Replacing residues in an antibody Fv against exodeoxyribonuclease 7 small subunit

The target, exodeoxyribonuclease 7 small subunit from Candidatus Cloacimonadota, or possibly one domain of it: MENTNPEELSFEEALKALEEIVDRLSNNANNLDEMLKLYARGVEYLKRCQAKLGEAEARIKILSEELPGKIQEMSNGS

The starting antibody Fv: VH: EVKLVESGGGLVKPGGSLKLSCAASGFNFSSYEMSWIRQTPEKRLEWVATIMMNPDIKYYPDSVKGRFTISKDNARNTLYLQMSSLRSGDTALYYCTRLSLAILGLDVWGQGTTVTVSS VL: DVLMTQTPLSLPVSLGDQASISCRSSQSLVLSSSLTYLEWYLQKPGQSPKLLIYKASNRFSGVPDRFSGSGSGTDFTLKISRVEAEDLGVYYCFQNFFTNDTFGSGTKLEIK

In silico complex, binder last:
Amino acid sequence: MENTNPEELSFEEALKALEEIVDRLSNNANNLDEMLKLYARGVEYLKRCQAKLGEAEARIKILSEELPGKIQEMSNGS
Amino acid sequence: EVKLVESGGGLVKPGGSLKLSCAASGFNFSSYEMSWIRQTPEKRLEWVATIMMNPDIKYYPDSVKGRFTISKDNARNTLYLQMSSLRSGDTALYYCTRLSLAILGLDVWGQGTTVTVSS
Amino acid sequence: DVLMTQTPLSLPVSLGDQASISCRSSQSLVLSSSLTYLEWYLQKPGQSPKLLIYKASNRFSGVPDRFSGSGSGTDFTLKISRVEAEDLGVYYCFQNFFTNDTFGSGTKLEIK
């Protein structure tokens, strides 16, 4: 429920859309033109997922550098 | 302030050609699927063309296939519709629209530009 | 091609009435059990169409909660619980899932 803005997709929403597109391409697409349209949209959902993962990786890297400093501060204060 | 502004409409004789433009602003133009939708004098809405974010991927209904070409210039943030072999049935108000991938809906429409095909 | 059949074509109402508009597609618009590619648009006189409902049942930003969409598969309904003067105009259903995007013929909501 954290992303209710219809112009913004969360990672989970983009991943779900991508998974559903892949499933239809695997099981249910009826002709080449429909497959190409689904593929084109799938690529865009994939790019959104990759962007969100990149943002998360960058944030985790920042936090991973801060955590040892916080642990050291706690040790020095003991 | 996301905005789409169409231009290039006018009066054309049957068999003629016309090129419509749609100037886009306020969003990352290259990141959106774009379409032309027309409204006939009878107030029916008819889809005319779609260009995907990969601009080599384009779709048209049979009624305009081979006569109309959608294209875009990402450097100028402009969508185009090249129309040829125009017929009286092509008389309409032509809208430029943007598809939001988050909602899979046409979330922005221009005001339209009128094409009249008459002898 | 996917055909989109709207009924009624004209819907006269009194202000405050409930209104119900039907849209039927010739093919299923369901990608998954939770994902349906059906939209509703309202065009007021002299204006461009505006998105009301996306994915069959989700209200677009700024759309009052008196509008609700429902349905699945091939049969869809737009309901307005209490019609106001600003709701008058022509309503269109639309699908953009297949390569041939299709609008319904429109339903004119007008005062009795």

The site is mostly helical, spanning target residues K16 to R24 and D33 to R48, with a loop from P6 to L9. It mixes charged side chains with hydrophobic ones such as L36, L38 and A40. Numbering is sequential along each chain, with no antibody scheme applied. All structures and changes in binding here are computed, not measured.

What does light-chain L31H/N96M do to binding strength? L31 lies against target E20 and R24, while the backbone of N96 hydrogen-bonds to target K37 and R41. Predicted strength is about the same. The histidine keeps the leucine's partners and bonds to target D23, but the methionine only grazes R41. Gains and losses may cancel, and the starting design stays.

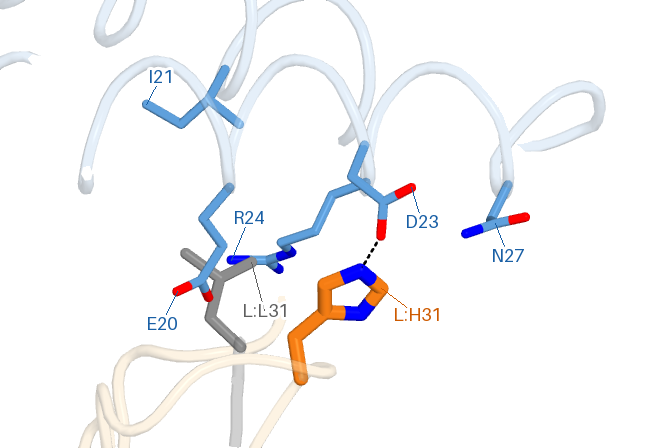
Light-chain L31H near target E20, I21, D23, R24 and N27, with the old side chain gray, the new one orange and target residues blue. Here and below, any dashes link polar atoms that lie close in one sampled model; a bond that most other predictions lack is treated as absent in the text.

How does light-chain L31D/S61R/F97I affect recognition? L31 meets target E20 and R24, S61 has no lasting contact, and F97 rests on target R24 and L38. Modelled recognition looks essentially the same. The arginine reaches target N3 and P6, while the aspartate gives up E20 and the isoleucine gives up L38. This looks like another even trade, and it is not kept.

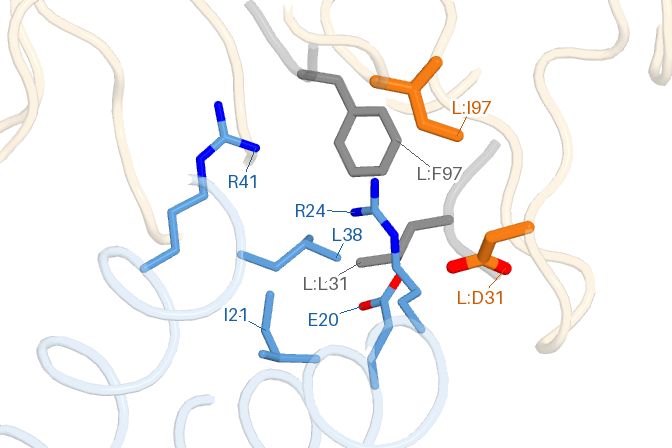
Light-chain F97I and L31D with target E20, I21, R24, L38 and R41.

What follows from heavy-chain M53P, where the CDR-H2 methionine leans on target E44? Improvement, by prediction. Proline touches the same glutamate, so the contacts do not explain the gain. Its ring restricts the backbone and may hold the loop in a suitable shape. This becomes the best design so far.

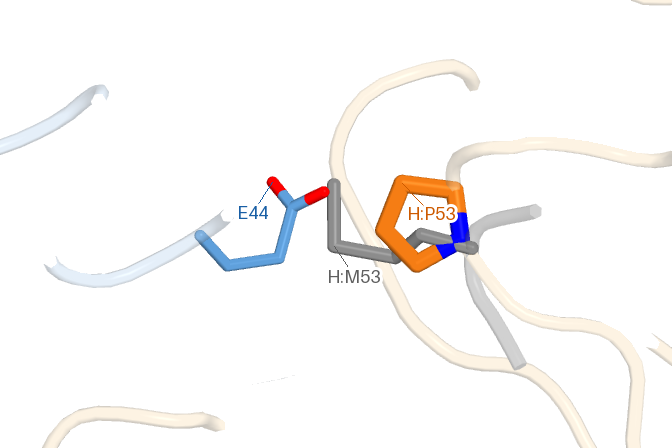
Heavy-chain M53P beside target E44.

What happens to binding strength with heavy-chain I103L and light-chain L35F/T99N? I103 now has no stable contact, L35 touches target E20, and T99 touches target D33 and K37. Predicted strength increases. The leucine makes no lasting contact either, but the phenylalanine spreads across target K16, A17 and E20, and the asparagine hydrogen-bonds to the backbone of target D33, E34, L36 and K37. A broad ring suits a helix surface, and an amide suits exposed backbone, so either could contribute. All three replacements are carried forward.

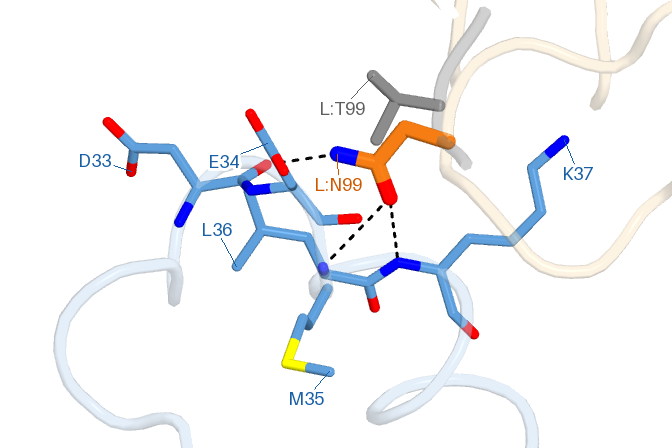
Light-chain T99N with target D33, E34, M35, L36 and K37.

How does recognition respond to heavy-chain R98K/S100G, at CDR-H3 positions that make no regular contact with the target? It is predicted to suffer greatly, and the antibody can no longer be placed reliably. These residues may support the loop that presents heavy-chain L101 to the target, and glycine could loosen it, though neither replacement is tested alone. The pair is dropped.

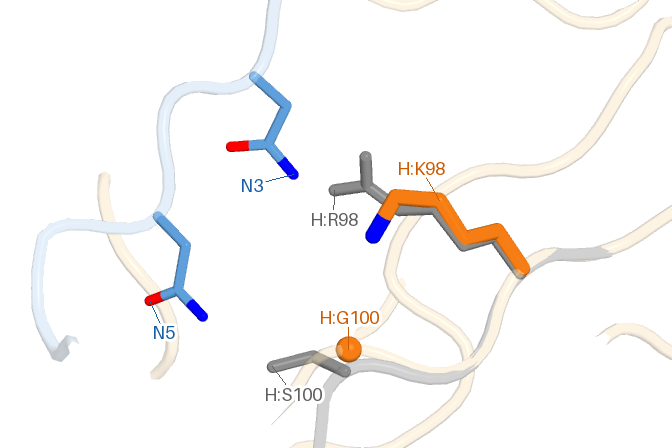
Heavy-chain R98K/S100G laid onto the earlier design's pose, with target N3 and N5.

What is the consequence of heavy-chain Y59F with light-chain Y37F? Y59 lies against target L36 and K37 and bonds to the L36 backbone, while Y37 only brushes target I21, L38 and R41. A predicted improvement. Each ring loses its hydroxyl. Heavy-chain F59 keeps its packing without the hydrogen bond, and light-chain F37 remains at the fringe. Heavy-chain T50 gains a bond to target K37, and heavy-chain I57 reaches target A40, so the less polar rings may let their neighbours settle. This is now the best design so far.

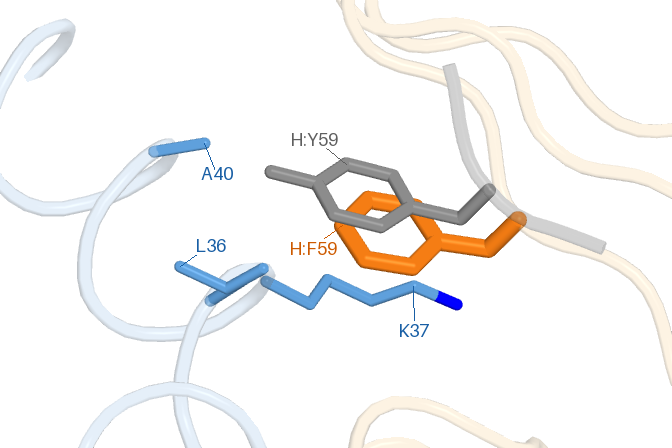
Heavy-chain Y59F with target L36, K37 and A40.

How does binding strength change with heavy-chain F59W and light-chain F35E/F98W? F59 covers target L36 and K37, F35 covers target K16, A17 and E20, and F98 skims target K37. Predicted strength decreases. Heavy-chain W59 keeps the same partners and light-chain W98 finds target E34 and M35, but the new glutamate gives up the ring's packing and sits near target E20. Repulsion between like charges is a plausible cause, though it is not isolated. The design is set aside.

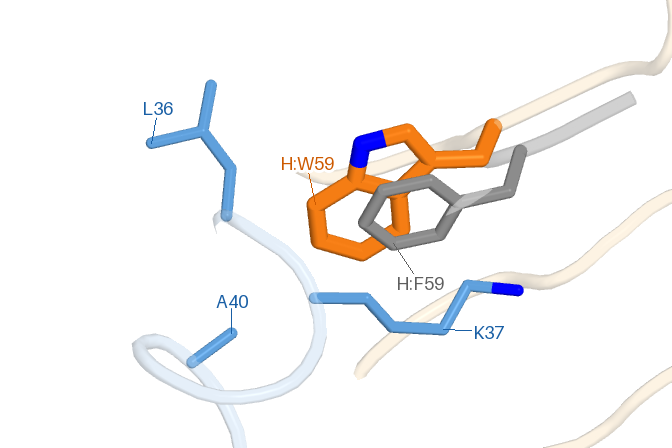
Heavy-chain F59W with target L36, K37 and A40.

What does light-chain L31K/N96L/N99K mean for recognition? L31 now rests on target E20, I21 and R24, N96 bonds through its backbone to target R41, and N99 bonds to the target backbone around D33 to K37. Modelled recognition suffers badly. The leucine at 96 preserves the backbone bond, but K31 loses hold of the target, and K99 touches target D33 and E34 without the asparagine's hydrogen bonds. Nearby acidic residues apparently do not make lysine a good substitute. None of these replacements is kept.

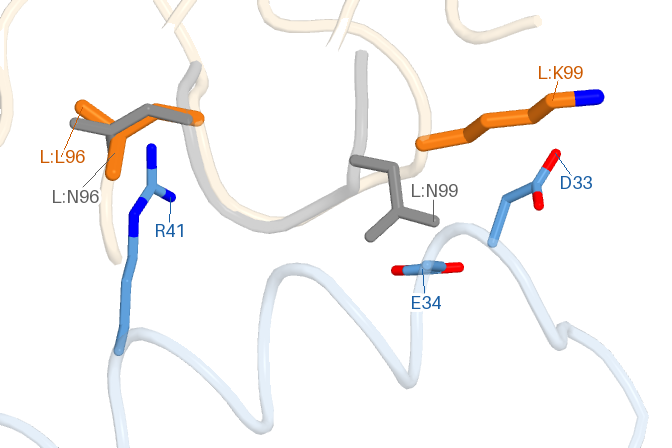
Light-chain N99K and N96L with target D33, E34 and R41, the old binder laid onto the new pose.

What comes of heavy-chain E33W, where the CDR-H1 glutamate forms a salt bridge with target R41? A steep predicted decline. Tryptophan lies across target K37, A40, R41 and E44, but the salt bridge is gone, and heavy-chain T50 and I57 lose their contacts. The wider surface probably cannot repay the lost charge pairing and the disturbance to its neighbours. The glutamate stays.

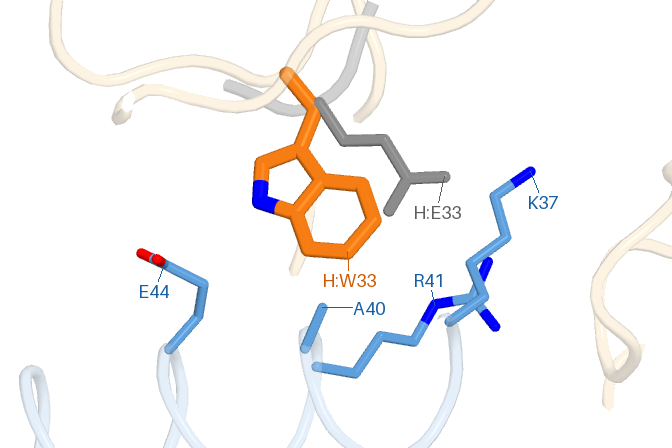
Heavy-chain E33W among target K37, A40, R41 and E44.

What is the impact on binding strength of light-chain S34W, whose serine hydrogen-bonds to target K16? Predicted strength is essentially unaffected. Tryptophan rests against the same lysine, so packing seems to stand in for the hydrogen bond. The serine is retained.

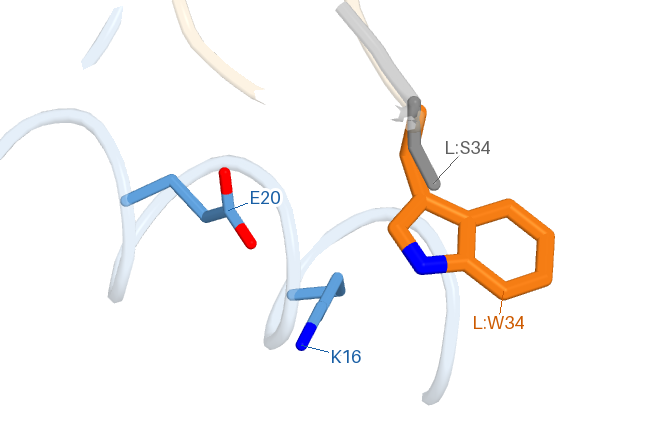
Light-chain S34W near target K16 and E20.

How well is the target recognised after heavy-chain Y32L with light-chain F37H? Y32 has no consistent contact, and F37 just reaches target L38 and R41. Predicted recognition is far poorer. Neither new residue holds the target, the antibody sits differently, and heavy-chain T50 lets go of target K37. The old rings may help shape the binding surface from behind, but their separate roles are unclear. Both replacements are discarded.

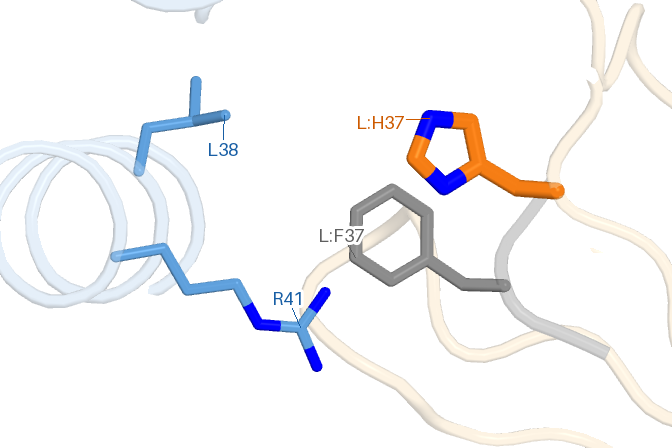
Light-chain F37H with target L38 and R41.

What consequence does heavy-chain Y32M have alone, given that the tyrosine keeps no firm contact with the target? Next to none, by prediction. Methionine also stays clear, and heavy-chain L101 loses target R48 at no evident cost. An aromatic ring therefore seems dispensable at this position. The best design so far is unchanged.

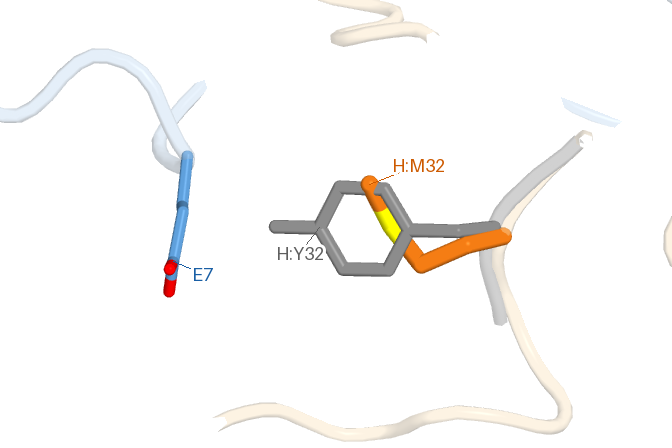
Heavy-chain Y32M with target E7.

How does binding strength fare with heavy-chain L101I and light-chain D101Q? The leucine nestles among target L9, R41, E44, Y45 and R48, and the aspartate forms a salt bridge with target K37. Predicted strength falls sharply. Isoleucine, which branches closer to the backbone, loses L9 and R48, while the neutral glutamine only brushes K37 and R41. Poorer fit and the missing charge could both matter, and the design is dropped.

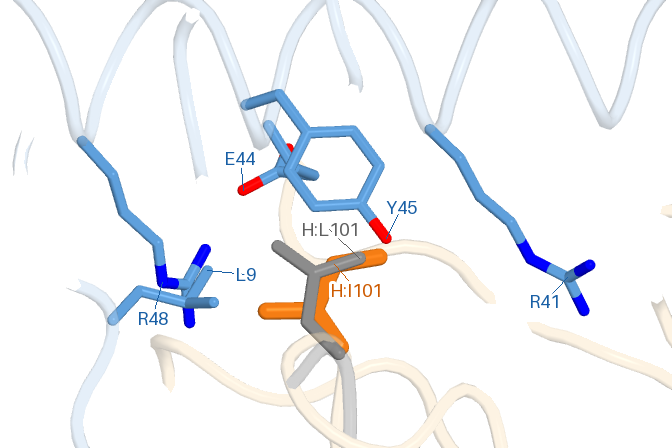
Heavy-chain L101I with target L9, R41, E44, Y45 and R48.

What happens to recognition with heavy-chain F59Y/L104T and light-chain S32A? F59 sits against target L36 and K37, L104 grazes target R41 and Y45, and S32 touches target E20. Modelled recognition suffers greatly. The tyrosine keeps the ring's partners, the threonine loses touch, and the alanine bonds to E20 through its backbone. The antibody shifts, losing the heavy-chain T50 bond and I57 contact that appeared when the hydroxyl at 59 was removed. That hydroxyl or the smaller, polar residue at 104 may be involved, but neither is isolated. The set is not kept.

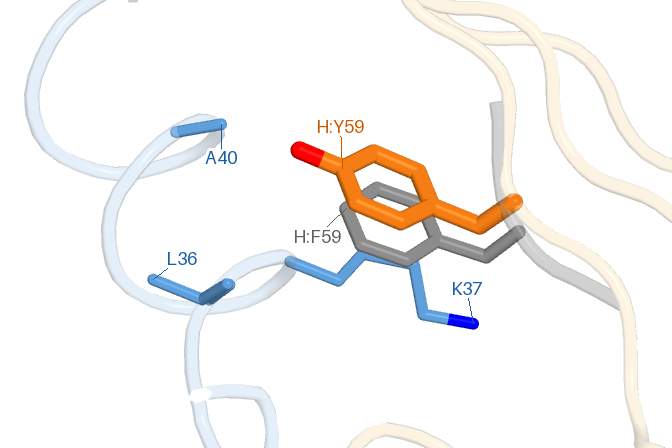
Heavy-chain F59Y with target L36, K37 and A40, the old binder laid onto the new pose.

What results from heavy-chain P53K/L99P with light-chain F35V? P53 meets target E44, L99 lightly touches target R41, and F35 spans target K16, A17 and E20. A large predicted decline, with no dependable placement of the antibody. There are no new contacts to interpret, but removing a proline from CDR-H2, adding one to CDR-H3 and shrinking a contact ring could each do harm. All are left behind.

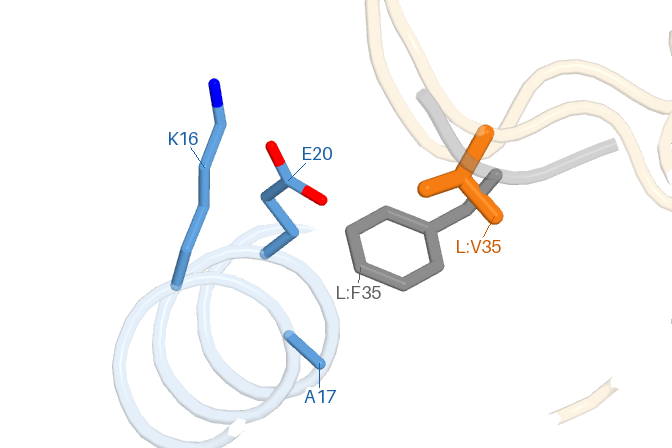
Light-chain F35V with target K16, A17 and E20.

What does light-chain L31Y do to binding strength, with the leucine seated on target E20, I21 and R24? Predicted strength drops steeply. Tyrosine touches the same residues, but light-chain V30 loses its backbone bond to target R24, and light-chain F35 loses target K16. Since histidine and aspartate were tolerated here in earlier combinations, the larger ring may be crowding CDR-L1. The leucine stays.

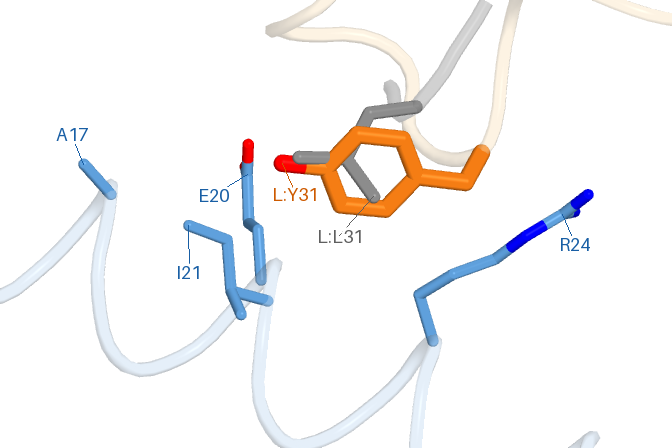
Light-chain L31Y with target A17, E20, I21 and R24.

How is recognition affected by heavy-chain Y32L/L104V with light-chain S34W? Y32 stands clear of the target, L104 skims target R41 and Y45, and S34 bonds to target K16. Predicted recognition is much worse. The new leucine just reaches target R48, the valine loses contact, and the tryptophan again rests on K16. Because S34W alone changed little, suspicion falls on the heavy-chain pair. Both Y32L and a smaller residue at 104 featured in earlier poor designs, so their effects cannot be separated. This design is not kept.

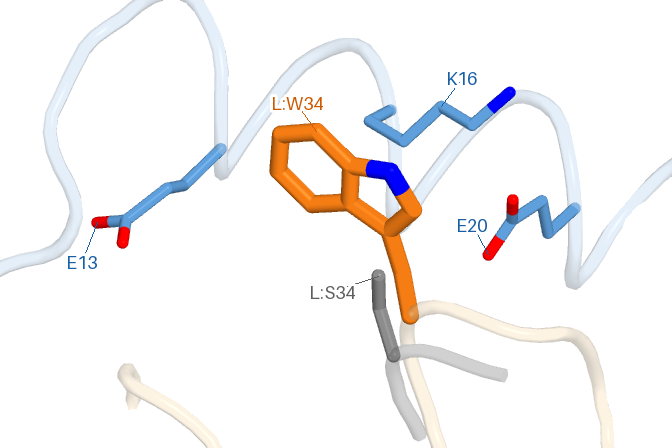
Light-chain S34W with target E13, K16 and E20.

The best design overall carries heavy-chain M53P/Y59F/I103L and light-chain L35F/Y37F/T99N. It is predicted to bind far better than the start, with moderate confidence in the modelled interface.

Its sequence: VH: EVKLVESGGGLVKPGGSLKLSCAASGFNFSSYEMSWIRQTPEKRLEWVATIMPNPDIKFYPDSVKGRFTISKDNARNTLYLQMSSLRSGDTALYYCTRLSLALLGLDVWGQGTTVTVSS VL: DVLMTQTPLSLPVSLGDQASISCRSSQSLVLSSSFTFLEWYLQKPGQSPKLLIYKASNRFSGVPDRFSGSGSGTDFTLKISRVEAEDLGVYYCFQNFFNNDTFGSGTKLEIK

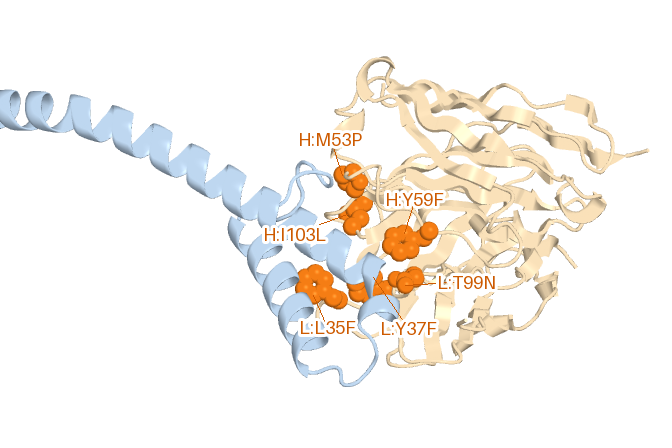
The whole final complex, with the target pale blue, the binder pale orange and side chains that differ from the start as orange spheres.

For this target, the predictions favor acidic partners for R41 and K37, supplied by heavy-chain E33 and light-chain D101. Around these, they favor a leucine at heavy-chain 101 reaching target L9 and Y45, a proline at heavy-chain 53 beside target E44, and a phenylalanine at heavy-chain 59 over target L36 and K37. On the light chain, they favor leucine at 31 and phenylalanine at 35 along the target's K16 to R24 helix, phenylalanine at 37, and asparagine at 99 to bond with the target backbone. Several of these preferences rest on replacements made together.

The predictions most clearly disfavor tryptophan at heavy-chain 33 and tyrosine at light-chain 31. More tentatively, they advise against an acid at light-chain 35, lysines at light-chain 31 and 99, and changes to heavy-chain 98 to 100 or 104, which may support CDR-H3 despite making little contact with the target.